# Designing a Minibinder Against NADH-Quinone Oxidoreductase

The target is bacterial NADH-quinone oxidoreductase, possibly a single domain of it.

Target sequence: MEFQAIVELVKSRFPKTEAEYDKNLIIDKNDFFFFVEFIRESPELNCTVLDLLTASDHLPENQIHMIYGFQSYRHKHYVLVKVKLDRQKPAIGSLTKWWGIANWTEREVFDLYGVQFEGHPELRRILTPPDFVGHGLRKDYERPGFFVKKPDFK

Starting binder design: SLHQKFKILRMMGLFYIVLNDEEKAEKYLEEAYDVAKEAEKKGDPFAEIMKIMFRNGLKAFKYRFHH

Here is the predicted structure of the unmutated complex.
Amino acid sequence: MEFQAIVELVKSRFPKTEAEYDKNLIIDKNDFFFFVEFIRESPELNCTVLDLLTASDHLPENQIHMIYGFQSYRHKHYVLVKVKLDRQKPAIGSLTKWWGIANWTEREVFDLYGVQFEGHPELRRILTPPDFVGHGLRKDYERPGFFVKKPDFK
Amino acid sequence: SLHQKFKILRMMGLFYIVLNDEEKAEKYLEEAYDVAKEAEKKGDPFAEIMKIMFRNGLKAFKYRFHH
Repeated sequence: MEFQAIVELVKSRFPKTEAEYDKNLIIDKNDFFFFVEFIRESPELNCTVLDLLTASDHLPENQIHMIYGFQSYRHKHYVLVKVKLDRQKPAIGSLTKWWGIANWTEREVFDLYGVQFEGHPELRRILTPPDFVGHGLRKDYERPGFFVKKPDFK
Repeated sequence: SLHQKFKILRMMGLFYIVLNDEEKAEKYLEEAYDVAKEAEKKGDPFAEIMKIMFRNGLKAFKYRFHH
């Protein structure tokens, strides 16, 4: 299924859906869990594979953006999805209901950004020290020319 | 693909963060960076997502070892 057909099908079910460029959907936070159920169960979409789950911090907009890659091997199409969360109280439904791999990657996002994953069976820190306080902005690597020189690991 | 290679290398880096092995964690994250750099130069459609994921990995590394 081509991207524009996917956009139209998803919009018919979830009217708040936006398309960003020709590459991704923006799904409303309150639709997201029903959206995931829909794309998994729809024969036309058949998105039974979770390829990626990550997040980015968008301080100027006061948002955390969740980023998901859903895939159908049957139809050989890819659905890239963003969900914009309130940066102060970021929360979204856990995908561990459908994908065991979501367990680790949701814990990574929780650890780094403080996103609450509703229904996650064991939502606790995995990467930072156990006594680390906060999920806020520590010193950040973001600078112009990010890929021009080797990153500083110190 | 470069996207799948990046994901594996980054996950190895995170695995060694969990194991508190700074040297191996850094090694695999550097390899993931090199793949992301190659992907950007080639115009790979996942290059921007690789940047986001690498930055998250680097942030985790610094919090674990150099906070």

Every structure and every outcome below is computed, not measured, and the predictions about binding may be wrong.

## 1. I8A

The first variant changes one residue in helix 1 of the binder, I8A, and brings no clear predicted change in binding. The starting design therefore remains the parent, the design that each new variant is built on and compared with.

Binder I8 makes no steady contact with the target, and neither does the alanine that replaces it. Trimming a large greasy side chain to a small one costs little here, probably because the position takes no direct part in the interface.

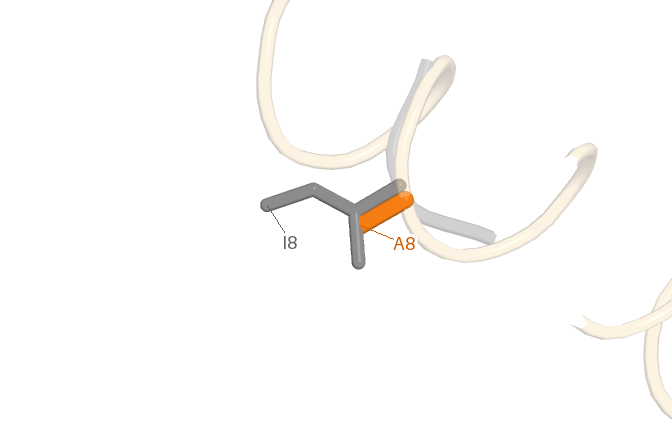
Close-up of I8A, with the old side chain in gray and the new one in orange; no target residue is close enough to be drawn. Here and below, any dashes link polar atoms that lie close in one sampled model; the discussion ignores those that don't recur across predictions.

## 2. Y33W/L58Y

This variant pairs a substitution in helix 2, Y33W, with one in helix 3, L58Y. The result is a large predicted loss, and the parent stands.

In the parent, binder Y33 lies against target F147, K150 and P151, and its side chain hydrogen-bonds to the backbone of target K149. In the variant, W33 turns up against target F153 instead, and all of those contacts are gone. Binder L58 packs on target F153; Y58 keeps that contact and adds target P151. Elsewhere, binder K37 gains a hydrogen bond to the backbone of target K154 and binder Y63 reaches target F146, while binder I52 loses target S56.

The displaced contacts of residue 33 may account for part of the loss, but the two substitutions came together, so neither can be blamed alone.

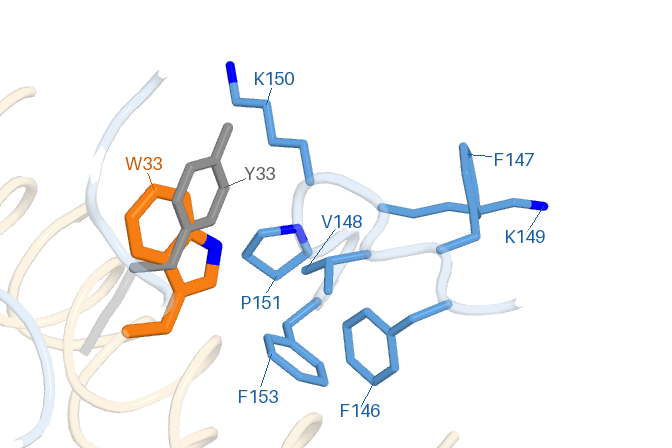
Close-up of Y33W, with target residues F146, F147, V148, K149, K150, P151 and F153 drawn.

## 3. K51Q/Y63R

Here two helix 3 residues change at once, K51Q and Y63R. The variant shows a predicted gain and becomes the new parent, so both substitutions are carried forward.

Binder K51 packs on target F147, whereas Q51 packs on the neighboring F146. Binder Y63 sits against target L112, T128 and F132, and R63 keeps all three. Arginine has a long carbon chain as well as a charge, so it can plausibly replace tyrosine on this mixed surface. Binder E48 also gains a salt bridge with target K23, which may help. The pair was tested only as a pair, so the gain can't be divided between them.

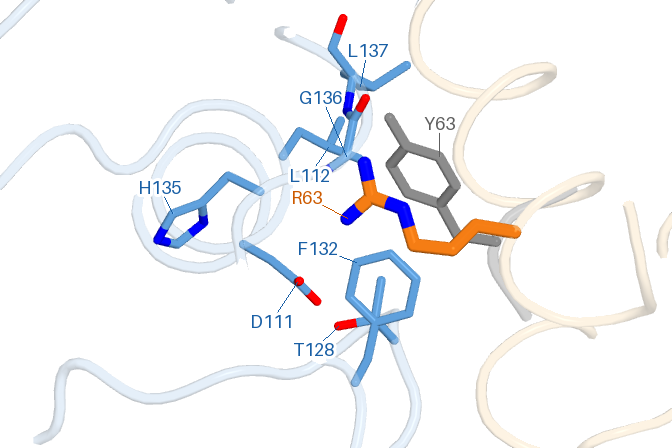
Close-up of Y63R, with target residues D111, L112, T128, F132, H135, G136 and L137 drawn.

## 4. Y33D/Q51S

The next variant combines Y33D in helix 2 with Q51S in helix 3. It gives a predicted loss, and the parent is kept.

In the current parent, binder Y33 packs on target K150 and P151, and binder Q51 packs on target F146. Neither D33 nor S51 makes a steady contact. The binder also shifts on the target: E26 comes away from target F153, F54 from target P151, and R55 loses its salt bridge with target E142.

An acidic residue might seem suited to a stretch containing target lysines, but aspartate is small and offers no aromatic surface. That missing surface is a likely contributor, although the serine may matter too.

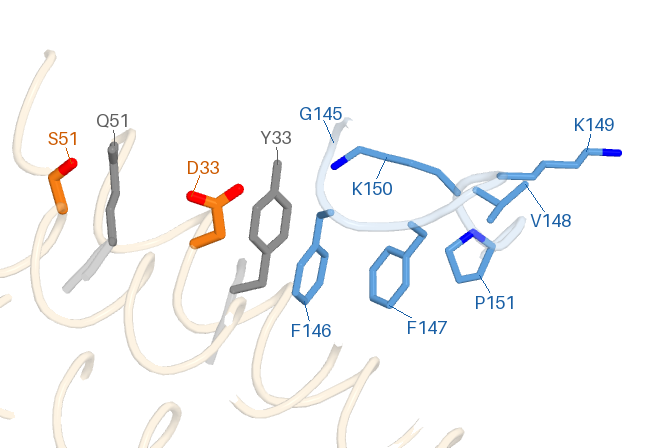
Close-up of Y33D/Q51S, with target residues G145, F146, F147, V148, K149, K150 and P151 drawn.

## 5. L29M/F46W

L29M in helix 2 is joined by F46W in helix 3. The pair brings a large predicted loss, and the parent remains in place.

The contacts give almost no warning of this. Binder L29 packs on target F153, and so does M29. Binder F46 packs on target Y78, and so does W46. Both exchanges keep a largely greasy side chain, and nothing else in the interface is seen to change. The contacts don't explain the result, nor do they show which substitution is responsible.

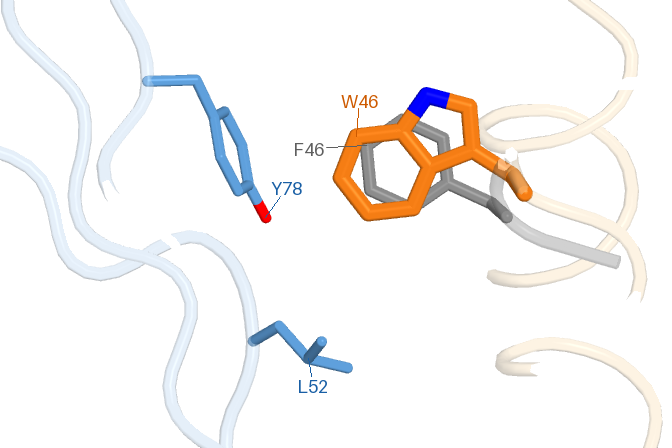
Close-up of F46W, with target residues L52 and Y78 drawn.

## 6. A60V

A single helix 3 substitution, A60V, produces a predicted loss. The parent is unchanged.

Binder A60 rests on target L127. V60 keeps that contact and adds target L112, so the residue itself touches more of the target than before. Meanwhile, binder M11 loses target W104 and binder K59 loses target D140. One reading is that the bulkier valine crowds a tight spot and disturbs its neighbors.

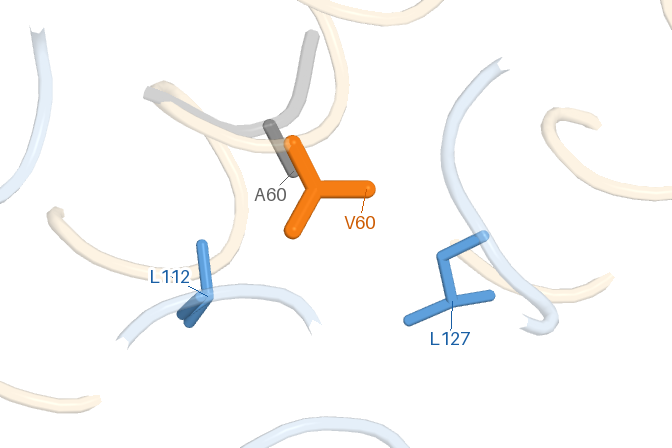
Close-up of A60V, with target residues L112 and L127 drawn.

## 7. L14Q/N56E

This variant joins L14Q in helix 1 to N56E in helix 3. The predicted loss is large, and the parent carries on.

Binder L14 packs on target W104. Binder N56 is much more connected: it hydrogen-bonds to target T54 and Y113 and to the backbone of target A55, and packs on target L112 and Y113. The variant isn't placed reliably on the target, so its new contacts can't be read. Glutamate brings a negative charge where a neutral amide was well accommodated, and glutamine is more polar than leucine. Either could hurt, and the pair doesn't tell them apart.

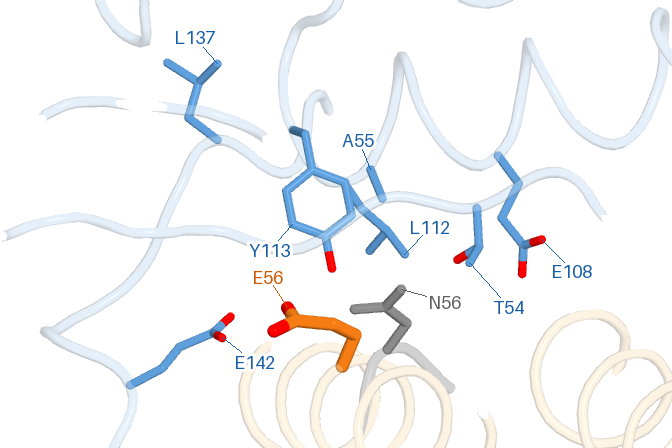
Close-up of N56E, with target residues T54, A55, E108, L112, Y113, L137 and E142 drawn.

## 8. E26R

E26R, in helix 2, reverses the charge of a binder residue and leaves predicted binding about level. The parent stays.

Binder E26 packs on target F153, and R26 does the same. Around it, binder Q51 picks up target F147, and binder H66 gains contact with target K154 and a hydrogen bond to the backbone of target F153. The charge at position 26 seems to matter little, perhaps because packing on a phenylalanine doesn't depend on it.

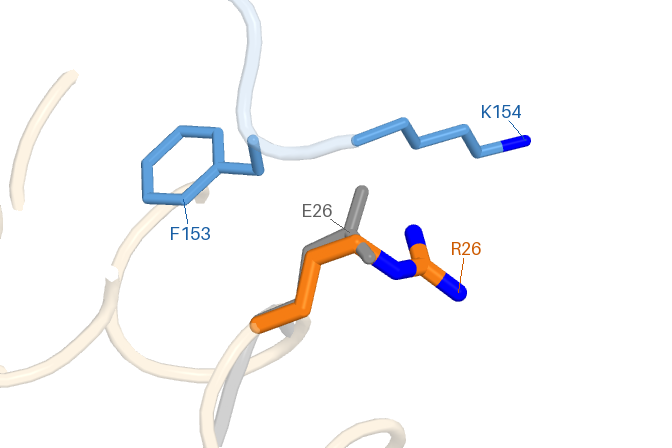
Close-up of E26R, with target residues F153 and K154 drawn.

## 9. R10D

In helix 1, R10D also reverses a charge, this time with a predicted loss. The parent holds.

Binder R10 forms a salt bridge with target E108. D10 makes no steady contact, and an acid facing an acid would be expected to repel. Binder L14 now packs on target E108, K37 on target F146, and R63 forms a salt bridge with target D111. Against these gains, binder M11 loses target W104, K59 loses target D140, and R63 loses target F132. The new contacts don't appear to make up for the lost charge pairing.

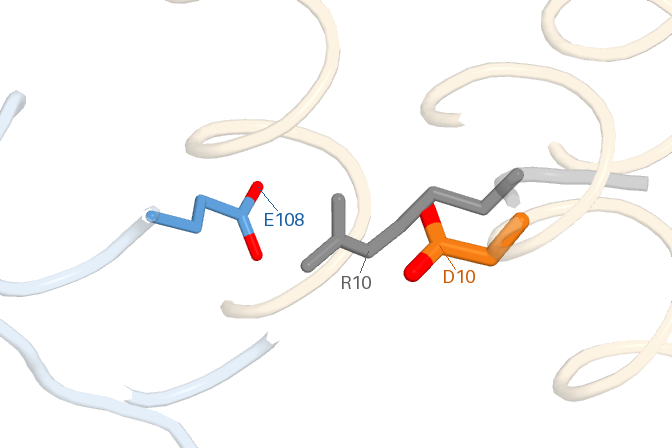
Close-up of R10D, with target residue E108 drawn.

## 10. Y33K

Position 33 in helix 2 changes alone this time, to lysine: Y33K. The outcome is a predicted loss, and the parent is retained.

Binder Y33 packs on target K150 and P151, while K33 has no steady contact. Binder F54 also loses target P151, R55 loses its salt bridge with target E142, and K59 loses target D140. Lysine lacks the aromatic ring of tyrosine and sets a positive charge near target K149 and K150, so it is plausibly a poor match for this stretch.

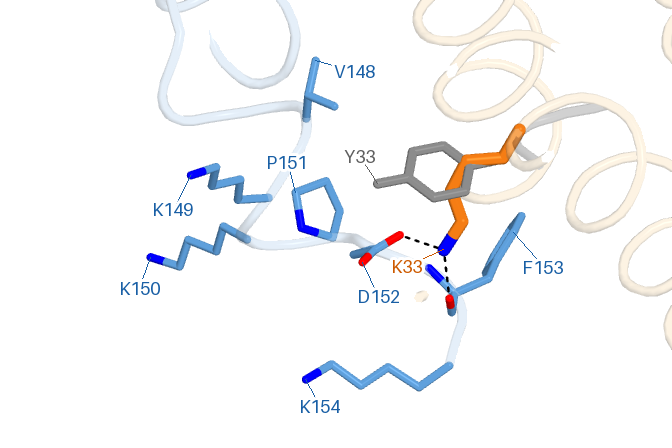
Close-up of Y33K, with target residues V148, K149, K150, P151, D152, F153 and K154 drawn.

## 11. V18L

V18L, in helix 1, adds a little greasy bulk and brings no clear predicted change. The parent goes forward as it was.

Binder V18 has only marginal contact with target W104, I126 and L127. L18 settles more firmly against W104 and I126. Both side chains are hydrophobic and suit this greasy patch, so a slightly larger one may simply add too little to register.

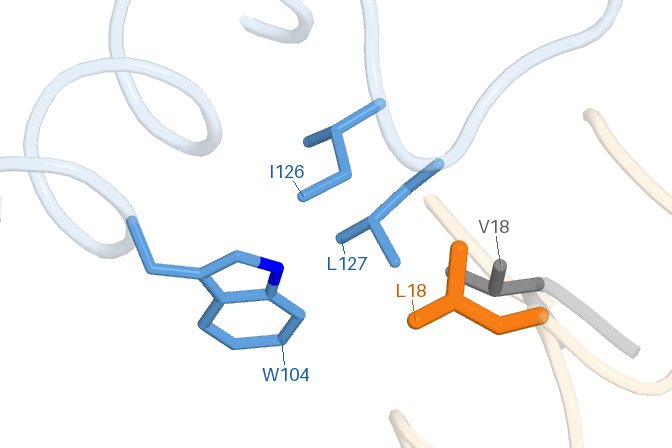
Close-up of V18L, with target residues W104, I126 and L127 drawn.

## 12. E48A

The helix 3 substitution E48A removes an acidic side chain, and the predicted loss is large. The parent survives.

Binder E48 forms a salt bridge with target K23. Alanine can't, and A48 makes no steady contact at all. Several greasy contacts appear elsewhere: binder A36 and Q51 on target F147, and binder F54 on target F146. They evidently don't compensate in the prediction. Since this is a single substitution, the loss belongs to position 48, and the missing charge pair is the likeliest reason.

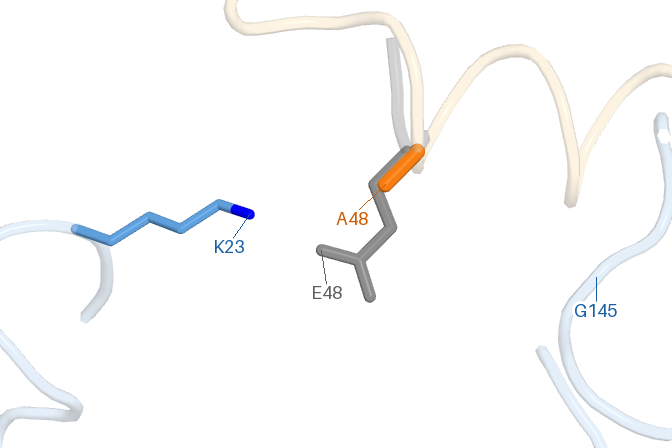
Close-up of E48A, with target residues K23 and G145 drawn.

## 13. A60K

Position 60 in helix 3 now takes a long, charged side chain: A60K. It yields a predicted loss, and the parent is kept.

K60 gives up the contact that binder A60 had with target L127. In exchange it packs on target E108 and L112 and forms a salt bridge with target D111, and binder Q51 gains target F147. But binder M11 loses target W104, K59 loses target D140, and R63 loses target T128. As with valine, a larger residue makes new contacts of its own while neighbors lose theirs, which again suggests limited room.

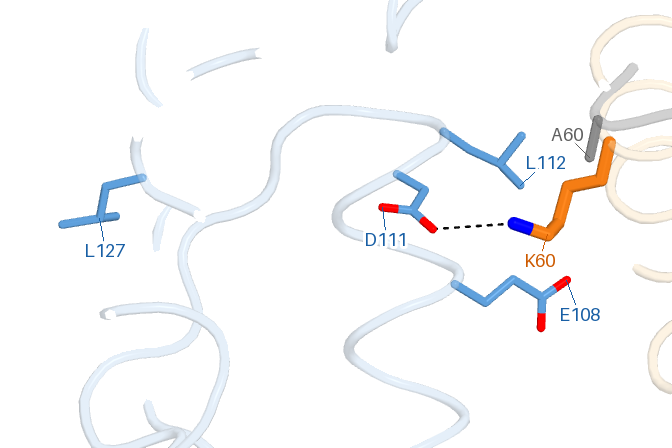
Close-up of A60K, with target residues E108, D111, L112 and L127 drawn.

## 14. L29W/K59L

L29W in helix 2 and K59L in helix 3 make up this variant. Together they give a predicted loss, and the parent remains.

Binder L29 packs well on target F153, but W29 only grazes it. Binder K59 packs on target D140; L59 instead has a faint contact with target L137. Binder M11 also comes away from target W104. Leucine can't offer target D140 a positive charge, which may be part of the cost, but the tryptophan could equally be at fault.

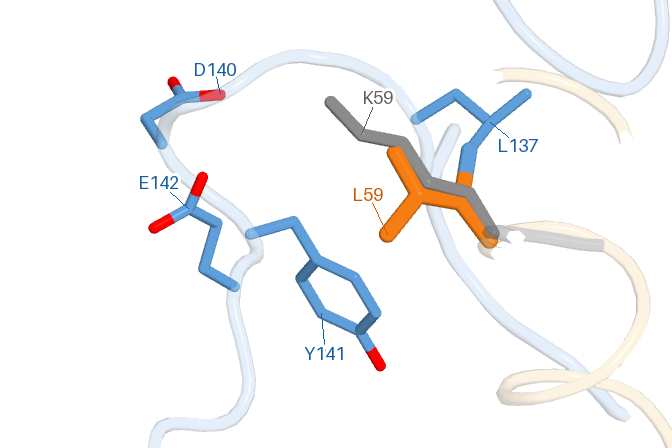
Close-up of K59L, with target residues L137, D140, Y141 and E142 drawn.

## 15. N56Y/K59I

Two nearby helix 3 residues change here, N56Y and K59I. The predicted loss is large, and the parent stays.

The parent's N56 makes hydrogen bonds to target T54, Y113 and the backbone of A55, and packs on target L112 and Y113. Its K59 packs on target D140. The variant has no trustworthy placement, so what Y56 and I59 do is unknown. Tyrosine is much larger than asparagine and may not fit the same site, but the effect of isoleucine can't be separated from it.

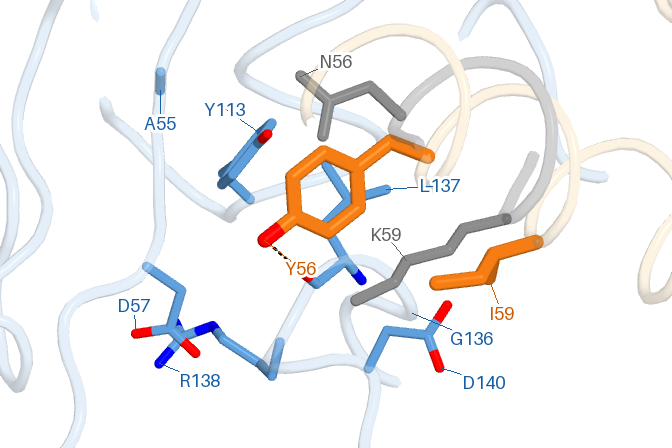
Close-up of N56Y/K59I, with target residues A55, D57, Y113, G136, L137, R138 and D140 drawn.

## 16. H3F/E48F

H3F in helix 1 and E48F in helix 3 both put phenylalanine in place of a polar residue. A large predicted loss follows, and the parent is untouched.

Binder H3 hydrogen-bonds to target D51, and binder E48 forms a salt bridge with target K23. The side chain of phenylalanine can do neither. The model doesn't settle on a dependable position for this variant, so no replacement contacts can be described. The result agrees with the loss from E48A, but leaves the share of H3F open.

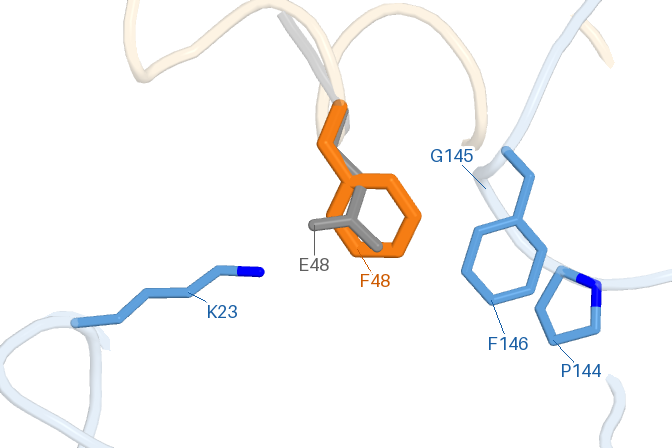
Close-up of E48F, laid onto the earlier design's pose, with target residues K23, P144, G145 and F146 drawn.

## 17. R10K/Y33R

This variant joins R10K in helix 1 to Y33R in helix 2. It brings a large predicted loss, so the parent is still the design to build on.

Binder R10 pairs with target E108, and lysine would keep the positive charge. Binder Y33 packs on target K150 and P151, and arginine replaces its ring with a charge close to target lysines. Y33K alone already gave a loss, so R33 is a reasonable suspect. Still, the variant's position on the target is uncertain, and the role of K10 can't be isolated.

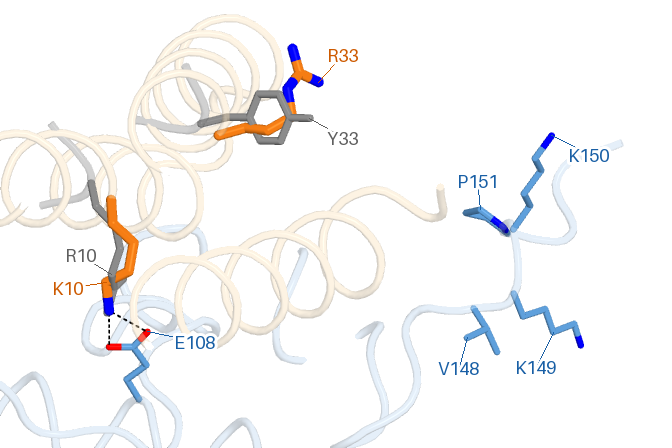
Close-up of Y33R/R10K, with target residues E108, V148, K149, K150 and P151 drawn.

## 18. R55Q/N56H

Adjacent helix 3 residues change in this variant, R55Q and N56H. The predicted loss is large, and the parent is not replaced.

H56 reproduces every contact of binder N56: the hydrogen bonds to target T54, Y113 and the backbone of A55, and the packing on target L112 and Y113. Binder R55, by contrast, packs on target E142 and F147 and forms a salt bridge with E142, while Q55 has no steady contact. Binder M53 gains target L52, and K59 loses target D140. The neutral glutamine can't replace the salt bridge, which points toward position 55 without proving it.

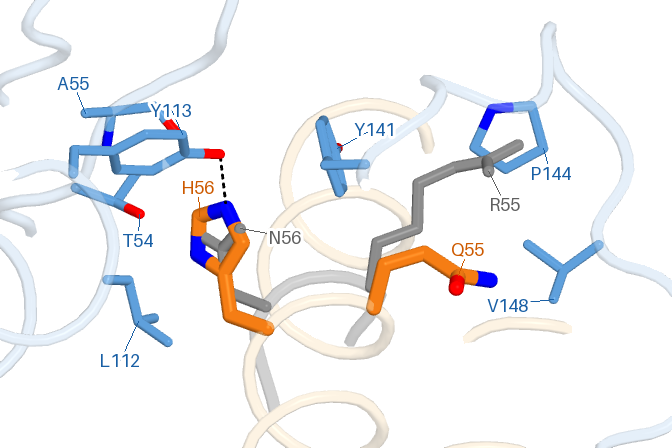
Close-up of N56H/R55Q, with target residues T54, A55, L112, Y113, Y141, P144 and V148 drawn.

## 19. Y33W

Finally, Y33W is tried alone in helix 2. It shows a predicted gain and is carried forward.

Binder Y33 packs on target K150 and P151. W33 keeps both and extends to target F147 and K149. Binder I17 also gains target L127, and binder E48 gains target F146. Tryptophan's larger aromatic surface plausibly suits this stretch better. The same substitution was part of the losing Y33W/L58Y variant, where W33 met only target F153. That casts suspicion on L58Y, though the parent was different then.

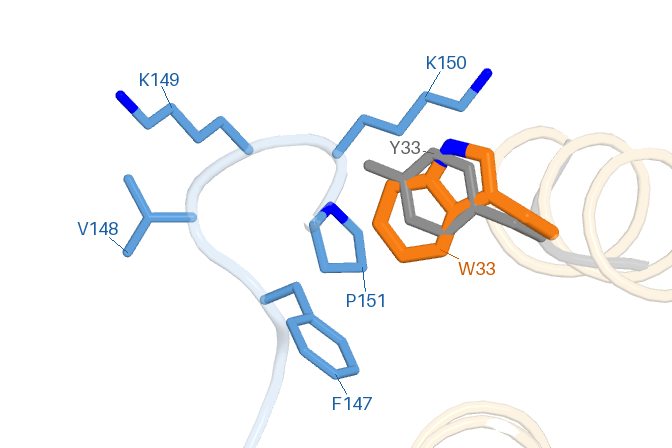
Close-up of Y33W, with target residues F147, V148, K149, K150 and P151 drawn.

## The final design

The best design overall is this last variant, which carries K51Q, Y63R and Y33W and is predicted to bind better than the starting design.

Final binder design: SLHQKFKILRMMGLFYIVLNDEEKAEKYLEEAWDVAKEAEKKGDPFAEIMQIMFRNGLKAFKRRFHH

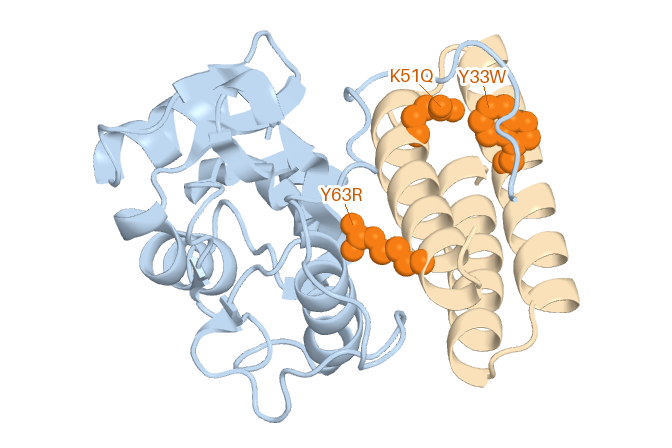
The whole final complex, with the target in pale blue, the binder in pale orange, and the side chains that differ from the start as orange spheres.

## What this target wants from a binder

The predictions favor a broad aromatic residue at binder position 33, against target F147, K149, K150 and P151. Tryptophan does better than tyrosine there, lysine does worse, and the variants with aspartate or arginine also lose, though each carried a second substitution.

Charge pairing comes next. An acid at position 48, facing target K23, is the best supported: removing it alone is very costly. A positive residue at position 10 suits target E108, and an acid there is unfavorable; whether lysine can replace arginine is unresolved. Arginine at 55 appears valuable opposite target E142, but it was tested only alongside a change at 56.

Position 60 favors a small side chain. Both valine and lysine lose there, even though each makes additional contacts of its own. More contact at one residue is no guarantee of a better interface.

Asparagine at 56 is worth keeping for its hydrogen bonds to target T54, Y113 and A55. Every variant that changes it loses heavily, but always with a partner substitution. Similar caution applies to H3, which bonds to target D51, and to K59, near target D140. Glutamine at 51 and arginine at 63 are favored as a pair, with their separate merits unknown.

Around target F153, the final design uses greasy side chains at 29, 54, 58 and 61. The variants that altered 29 or 58 all lost, again in combination. Positions 8, 18 and 26 tolerate the changes tried and are lower priorities for improvement.

What to avoid, then, is losing the acid at 48, placing an acid at 10, enlarging residue 60, or giving up the aromatic ring at 33.